# Shaping a minibinder for an Endozoicomonas DUF5615 protein

The target is a DUF5615 domain-containing protein from Endozoicomonas.

Target sequence: MMLLLDENLSPKLVARINNTYPGSLHVLHSKLDNSPDIEIWCYAKKHQMTIVTKDKDFLHYATQYGYPPKLVYLTTGNVKLAVIESILVENEAIIKSFIKRDEGVLKIG

Starting sequence of the 74-residue minibinder: MSEEEKEIVKRMLAASILSEIEDSDEAYEAFFKAQSELIEKAKDLKEAFEYNGKLKRELADPIKELKKEAKKKQ

Predicted complex (target, then binder):
């Protein structure tokens, strides 16, 4: 299972969750950090990635275009890297189950 | 997958584990260097990441014990 982390999440998070989510990328390391949100959306679709974001613009894309890609929407606000890491690691089973379900958005926070 | 691609994935996994233990800039830099090489050189990025998952599963118990021992010694 591959996650694509948006620009508002720390790039270091990718390294720290790699053991739980192998193959996860950050938009910075995918050279998408200067790309419009629609290009990030299309990249995730092409590569069968799940977008992890705090940005409501991706919720709008999910409403307009449906899935794929699926979206994990974080409602945490501005919290430390360790908090986000804990949420993603502790909810591994929930996120993996969501990816198999017929749903486009999972809100966690 | 080529042997070169497999070696890059192994370095990426090792650096990821180290980043959880040390939380050092060197560990993060090693991880991102390996990931960048993999993105550039992998013929099938999804296949490469699946190999990373295979390694994680094969080494899950040793990795878990290594992290526990490292935390106790800090």
């Amino acid at each position: 299972m591959m996650l694509l982390l948006d620009e508002n999440l720390s790039p270091k998070l990718v390294a720290r969750i790699n053991n739980t989510y192998p193959g996860s990328l950050h938009v910075l390391h995918s050279k998408l950090d200067n790309s419009p949100d629609i290009e990030i959306w299309c990249y995730a679709k092409k590569h069968q990635m799940t977008i992890v974001t705090k940005d409501k613009d991706f919720l709008h894309y999910a409403t307009q275009y449906g899935y794929p890609p699926k979206l994990v929407y974080l409602t945490t606000g501005n919290v430390k890297l360790a908090v986000i890491e804990s949420i993603l690691v502790e909810n591994e089973a929930i996120i993996k189950s969501f990816i198999k379900r017929d749903e486009g958005v999972l809100k966690i926070g | 997958m080529s042997e070169e691609e497999k070696e890059i994935v192994k370095r990426m996994l090792a650096a990821s584990i180290l980043s959880e233990i040390e939380d050092s800039d060197e560990a993060y830099e090693a991880f991102f260097k390996a990931q960048s090489e993999l993105i550039e050189k992998a013929k099938d990025l999804k296949e490469a990441f699946e190999y990373n998952g295979k390694l994680k599963r094969e080494l899950a118990d040793p990795i878990k014990e290594l992290k526990k021992e490292a935390k106790k010694k800090q």

Every structure and binding outcome here is a computer prediction rather than a measurement.

## Polar contacts and aromatic packing

What's the binding verdict on E20H together with K56E? The binder's E20, in helix 1, rests against the target's R16 and lies near the like-charged E85. Its K56, in helix 3, touches the target's N19 and hydrogen-bonds to that residue's backbone.

Unfavorable: predicted binding is weaker than for the starting design. The variant has no reliable placement on the target, so there are no new contacts to read. Any relief from removing the charge near E85 appears to be outweighed, though either replacement could be responsible.

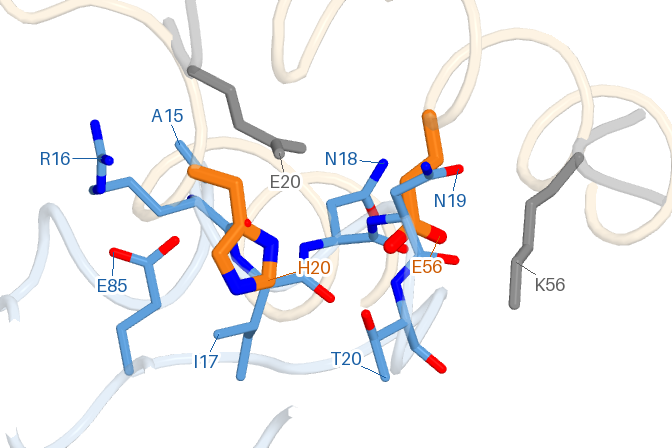
K56E and E20H, laid onto the earlier design's pose near target R16, N19 and E85, with old side chains in gray, new ones in orange and target residues in blue. The close-ups each come from a single predicted structure, whose polar contacts are dashed; only those that persist from model to model count as bonds in the text.

True or false: a variant with F31H and F49L is predicted to bind less tightly than the starting design? F31, in the binder's helix 2, covers the target's V14, A15 and N18, while F49, in helix 3, lies across the target's M2, G23 and L25.

True, it is predicted to bind less tightly. How it docks is uncertain. Histidine is more polar than phenylalanine and leucine is smaller, so either could loosen the packing on these largely nonpolar patches.

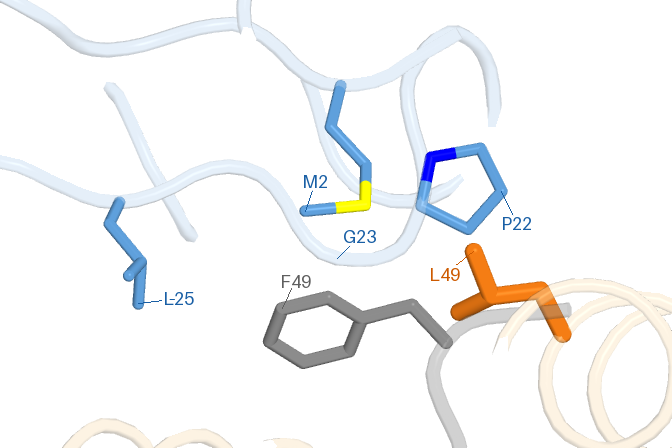
F49L beside target M2, P22, G23 and L25.

Does S16M do anything to binding at all? The binder's S16, in helix 1, hydrogen-bonds to the backbone of the target's A15 and touches its N18.

Yes, it weakens predicted binding, and no dependable bound structure emerges. Methionine is longer than serine and lacks its hydroxyl, which suggests that this spot suits a small hydrogen-bonding side chain.

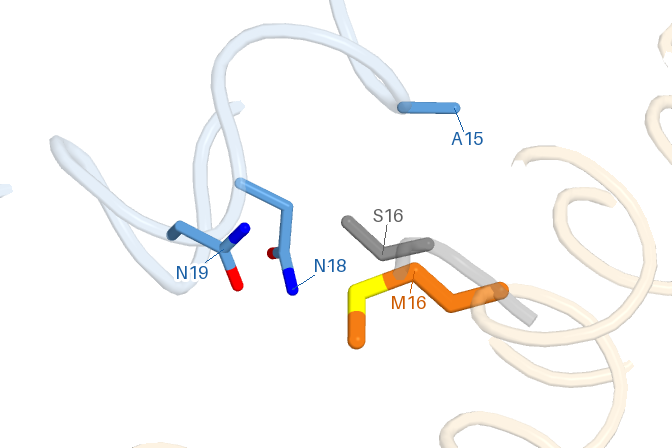
S16M beside target A15, N18 and N19.

Is predicted binding lower or higher after N52Y and K56V? Both sit in the binder's helix 3, where N52 hydrogen-bonds to target N18 and touches P22, and K56 reaches the backbone of target N19.

Neither; computed binding is essentially the same, and the pair is not kept. Y52 hydrogen-bonds to the target's N18 and N19 and leans on N18 and P22. V56 still touches N19 but makes no hydrogen bond, and the binder's S16 stops packing against N18. The gains and losses may simply cancel.

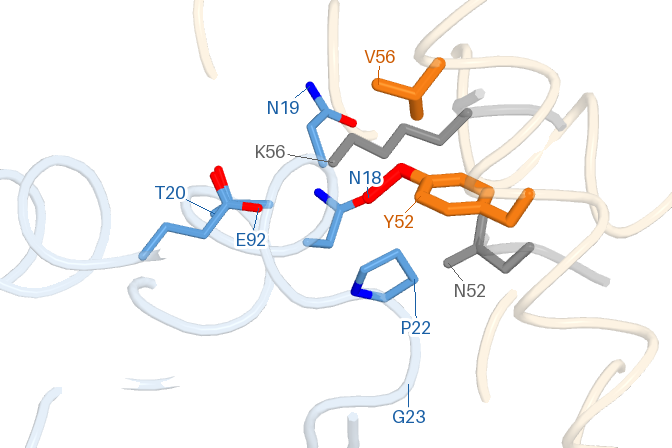
N52Y and K56V beside target N18, N19 and P22.

## Facing the target's K12 to N18 stretch

What do E20P and D25L do to the interaction? The binder's E20 lies against target R16, and its D25, in helix 2, forms a salt bridge with target K12.

They loosen the predicted interaction, leaving the bound arrangement unresolved. Proline can distort a helix and leucine cannot form a salt bridge, but this step does not separate those possible costs.

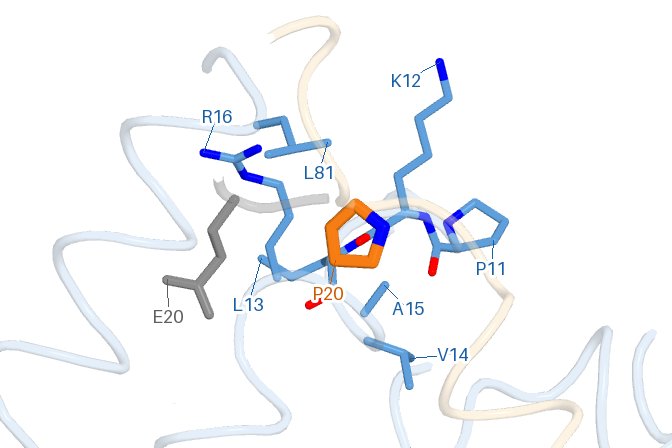
E20P, laid onto the earlier design's pose near target K12, A15 and R16.

What's the verdict on S19F with D23E? Both binder residues engage the target's R16: S19, in helix 1, through a backbone hydrogen bond, and D23, in the following loop, through a salt bridge.

Unfavorable, with weaker binding expected and no trustworthy picture of the contacts. Glutamate keeps the negative charge, so its extra length, the bulk of phenylalanine or both may spoil the fit around the arginine.

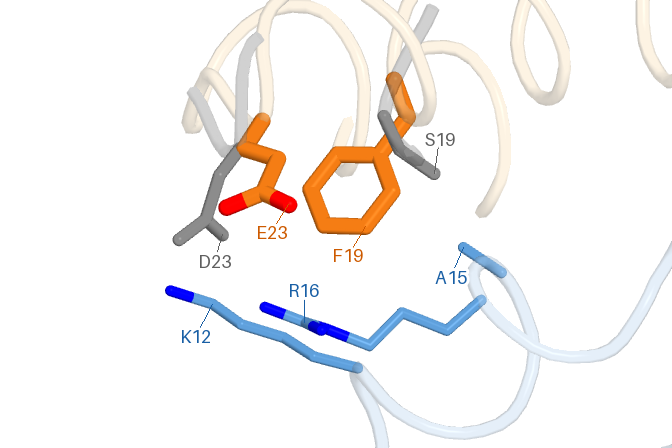
S19F and D23E beside target K12, A15 and R16.

True or false: the F31V variant is expected to bind less tightly than the best design so far, which is still the starting one? This step replaces only the binder ring that covers target V14, A15 and N18.

True, modelled binding is weaker. The variant cannot be placed with confidence, but a short, branched valine probably cannot span the same patch. Being hydrophobic does not seem to be enough here.

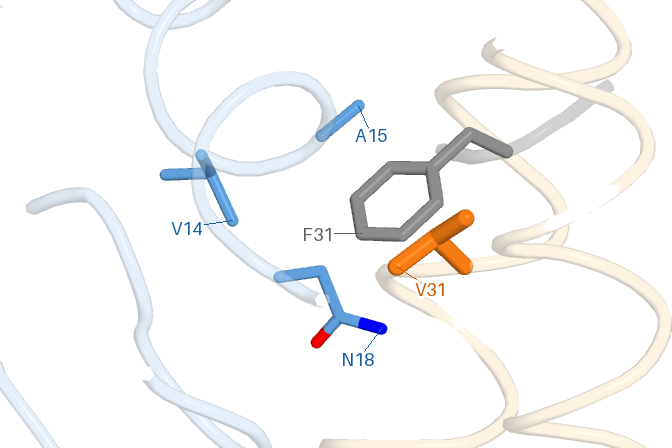
F31V beside target V14, A15 and N18.

## Along helices 1 and 3

Does L45K affect binding at all? L45 sits in the binder's helix 3 and has no consistent contact with the target.

Not really; it is predicted to be neutral and is not carried forward. K45 makes no lasting contact either, which probably explains why such a different side chain is tolerated. A hydrogen bond appears between binder E20 and target N19, without a clear benefit.

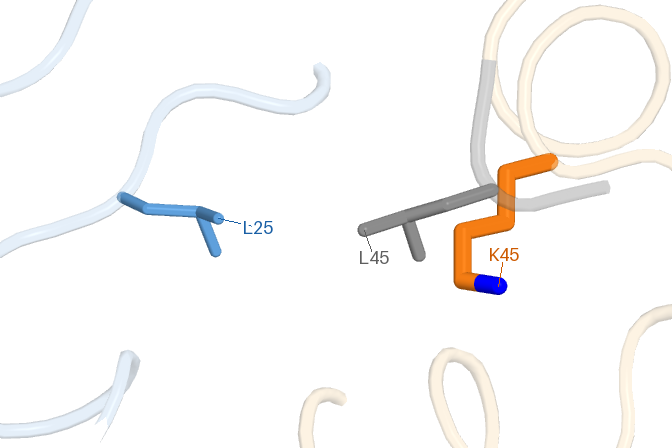
L45K shown with target L25.

Is computed binding lower or higher after S16E and E20H? These positions are a turn apart on the binder's helix 1, with S16 meeting target A15 and N18, and E20 meeting target R16 near E85.

Lower, according to the prediction, and the docking is again unclear. Glutamate may be too large for position 16, as methionine may be. However, E20H also features in an earlier unfavorable pair, so neither replacement can be singled out.

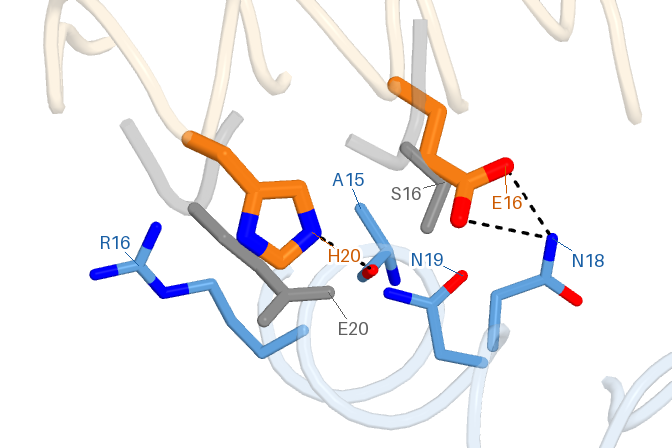
S16E and E20H beside target A15, R16, N18 and N19.

What does K56T do to the interaction? The binder's K56 is the helix 3 lysine that touches target N19 and donates a hydrogen bond to its backbone.

It tightens the predicted interaction by a large margin, making this the best design so far, and the steps that follow carry K56T. T56 gives up the hydrogen bond but stays against N19, and elsewhere the binder's I39 now meets the target's L25.

A compact side chain may let the helices settle more snugly than a long, flexible lysine does. Yet the similarly sized valine brings no gain when paired with N52Y, so either threonine's hydroxyl matters or the tyrosine may be masking a benefit.

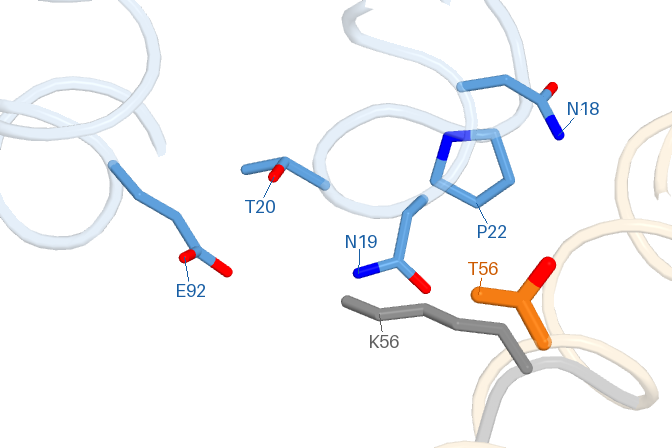
K56T beside target N18, N19, T20 and P22.

What's the binding verdict on E20S? The binder's E20 still rests on target R16, with its negative charge close to that of target E85.

Unfavorable: computed binding is weaker than for the K56T design. S20 only grazes R16. The binder also loses the I39 contact with target L25 and a hydrogen bond from N52 to the backbone of target P22. Removing the like charge apparently does not pay when the packing against R16 goes with it.

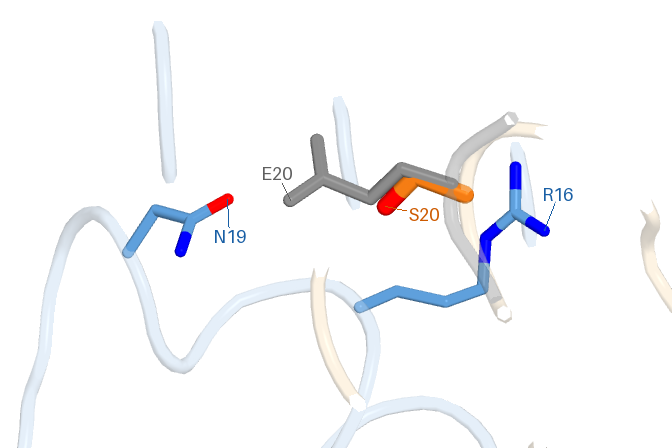
E20S beside target R16 and N19.

## The patches around target V14 and L25

True or false: a variant with F31I and K46I is predicted to bind less tightly than the best design so far? The binder's F31 covers target V14, A15 and N18, and its K46, in helix 3, touches target M2 and hydrogen-bonds to Q48.

True, and the predicted loss is large, with no convincing bound arrangement. Isoleucine offers neither a flat ring nor a side-chain hydrogen bond. The result fits the other replacements of F31, though the share due to K46I is unknown.

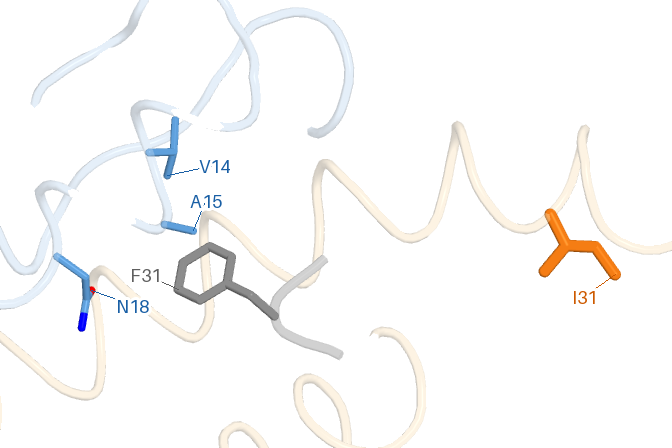
F31I, laid onto the earlier design's pose near target V14, A15 and N18.

Does I39S do anything to binding? I39, in the binder's helix 2, sits against target L25 in the best design so far.

Yes, it weakens modelled binding. S39 has no persistent contact with the target, probably because a small polar side chain is a poor partner for leucine. This suggests that the I39 contact makes a real contribution.

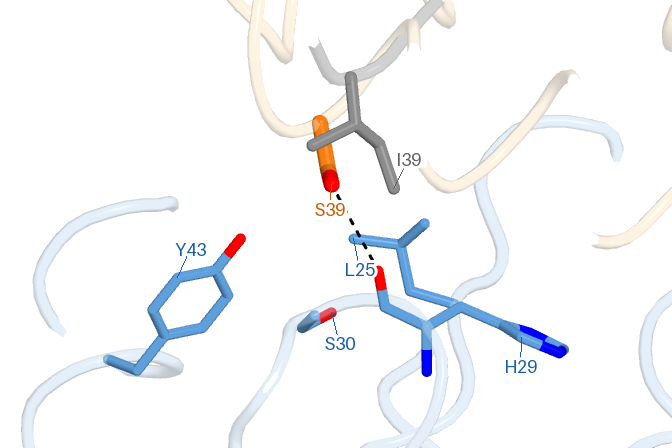
I39S shown with target L25, H29, S30 and Y43.

## Around the target's R16

Is modelled binding lower or higher after D23Y? The binder's loop residue D23 forms a salt bridge with target R16.

Much lower, in the prediction. Y23 lies against R16 and hydrogen-bonds to it, but the charge pairing is gone. Farther away, binder I39 leaves target L25, and binder K46 and N52 lose their hydrogen bonds to target Q48 and the P22 backbone. The short, charged aspartate may help position the whole binder in a way that bulky, neutral tyrosine cannot.

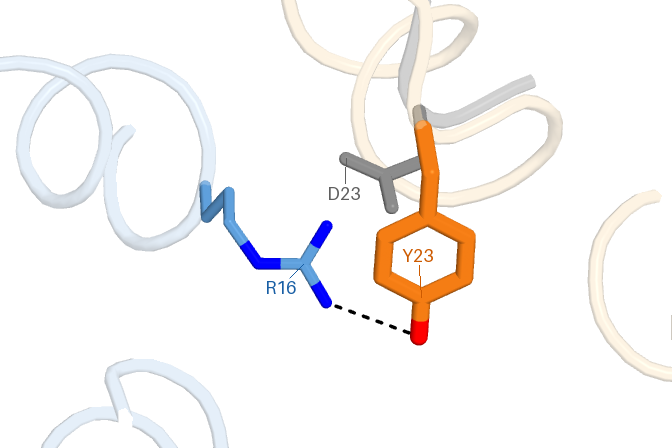
D23Y beside target R16.

What do E20D and Y28W do to the interaction? The binder's E20 leans on target R16. Its Y28, in helix 2, lies across target K12, A15 and R16 and hydrogen-bonds to the arginine.

They are predicted to loosen it greatly, and the new contacts cannot be established. Aspartate keeps the charge while shortening the reach, and tryptophan enlarges the ring while dropping the hydroxyl. Either could disturb the fit around R16.

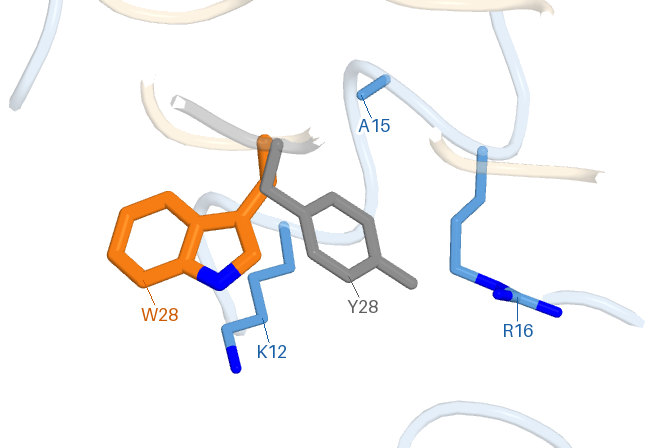
Y28W beside target K12, A15 and R16.

What's the verdict on S19V with E20V? The binder's S19 makes a backbone hydrogen bond to target R16, and its E20 touches the same arginine while sitting near target E85.

Favorable: predicted binding is stronger, and both replacements are kept. V19 retains the backbone hydrogen bond and adds packing against target A15 and R16. V20 stays in contact with R16 without placing a negative charge near E85. The binder's S16 trades its hydrogen bond to the A15 backbone for bonds to target N18 and N19, and its F32 shifts from target P11 to A15.

Arginine has a hydrocarbon stem beneath its charged tip, and compact nonpolar side chains plausibly suit that stem. This would also explain why serine falls short at position 20, although neither valine is tested alone.

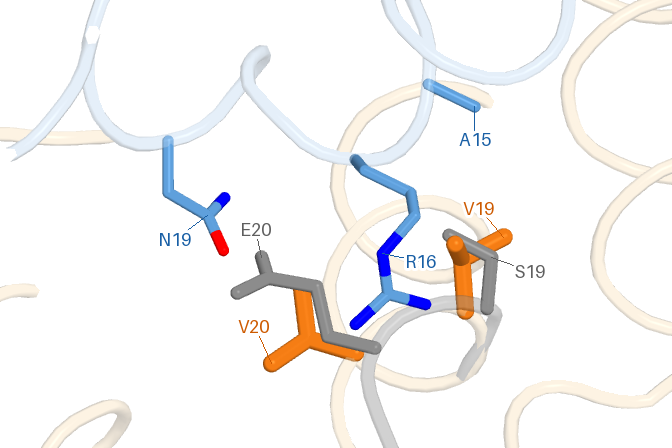
S19V and E20V beside target A15, R16 and N19.

## The whole interface

The best design overall carries S19V, E20V and K56T. It has a confidently modelled interface and is predicted to bind far better than the starting design.

Final sequence: MSEEEKEIVKRMLAASILVVIEDSDEAYEAFFKAQSELIEKAKDLKEAFEYNGKLTRELADPIKELKKEAKKKQ

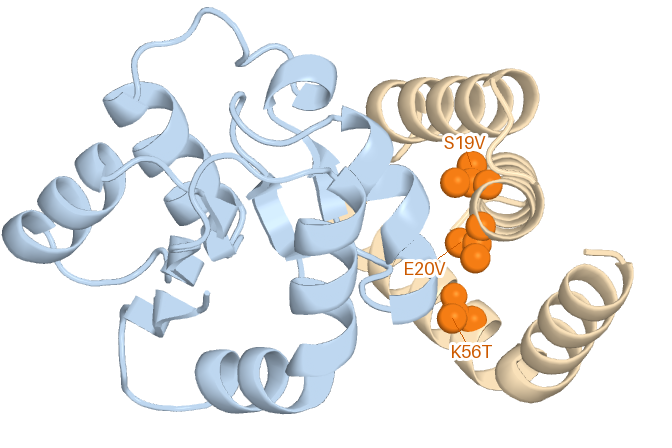
The final complex, with the target in pale blue, the binder in pale orange and the S19V, E20V and K56T side chains as orange spheres.

The predictions favor a binder that surrounds the target's R16 with complementary chemistry: aspartate at position 23 for a salt bridge, tyrosine at 28 for packing and a hydrogen bond, and valines at 19 and 20 for nonpolar contact. They also favor phenylalanine at 31 over target V14, A15 and N18, and a hydrophobic isoleucine at 39 against target L25. Near target N18 and N19, the preference is for small polar side chains, serine at 16 and especially threonine at 56. The binder's F49 and K46 extend the interface toward target M2 and Q48, though they, like Y28, are changed only in pairs, so their individual importance is less certain.

The predictions argue against shrinking the binder's F31 to valine, putting serine at 20 or 39, lengthening S16 to methionine or trading D23 for a bulky neutral ring. They favor close packing around a preserved salt bridge to R16, and an added hydrogen bond alone is no guarantee of improvement.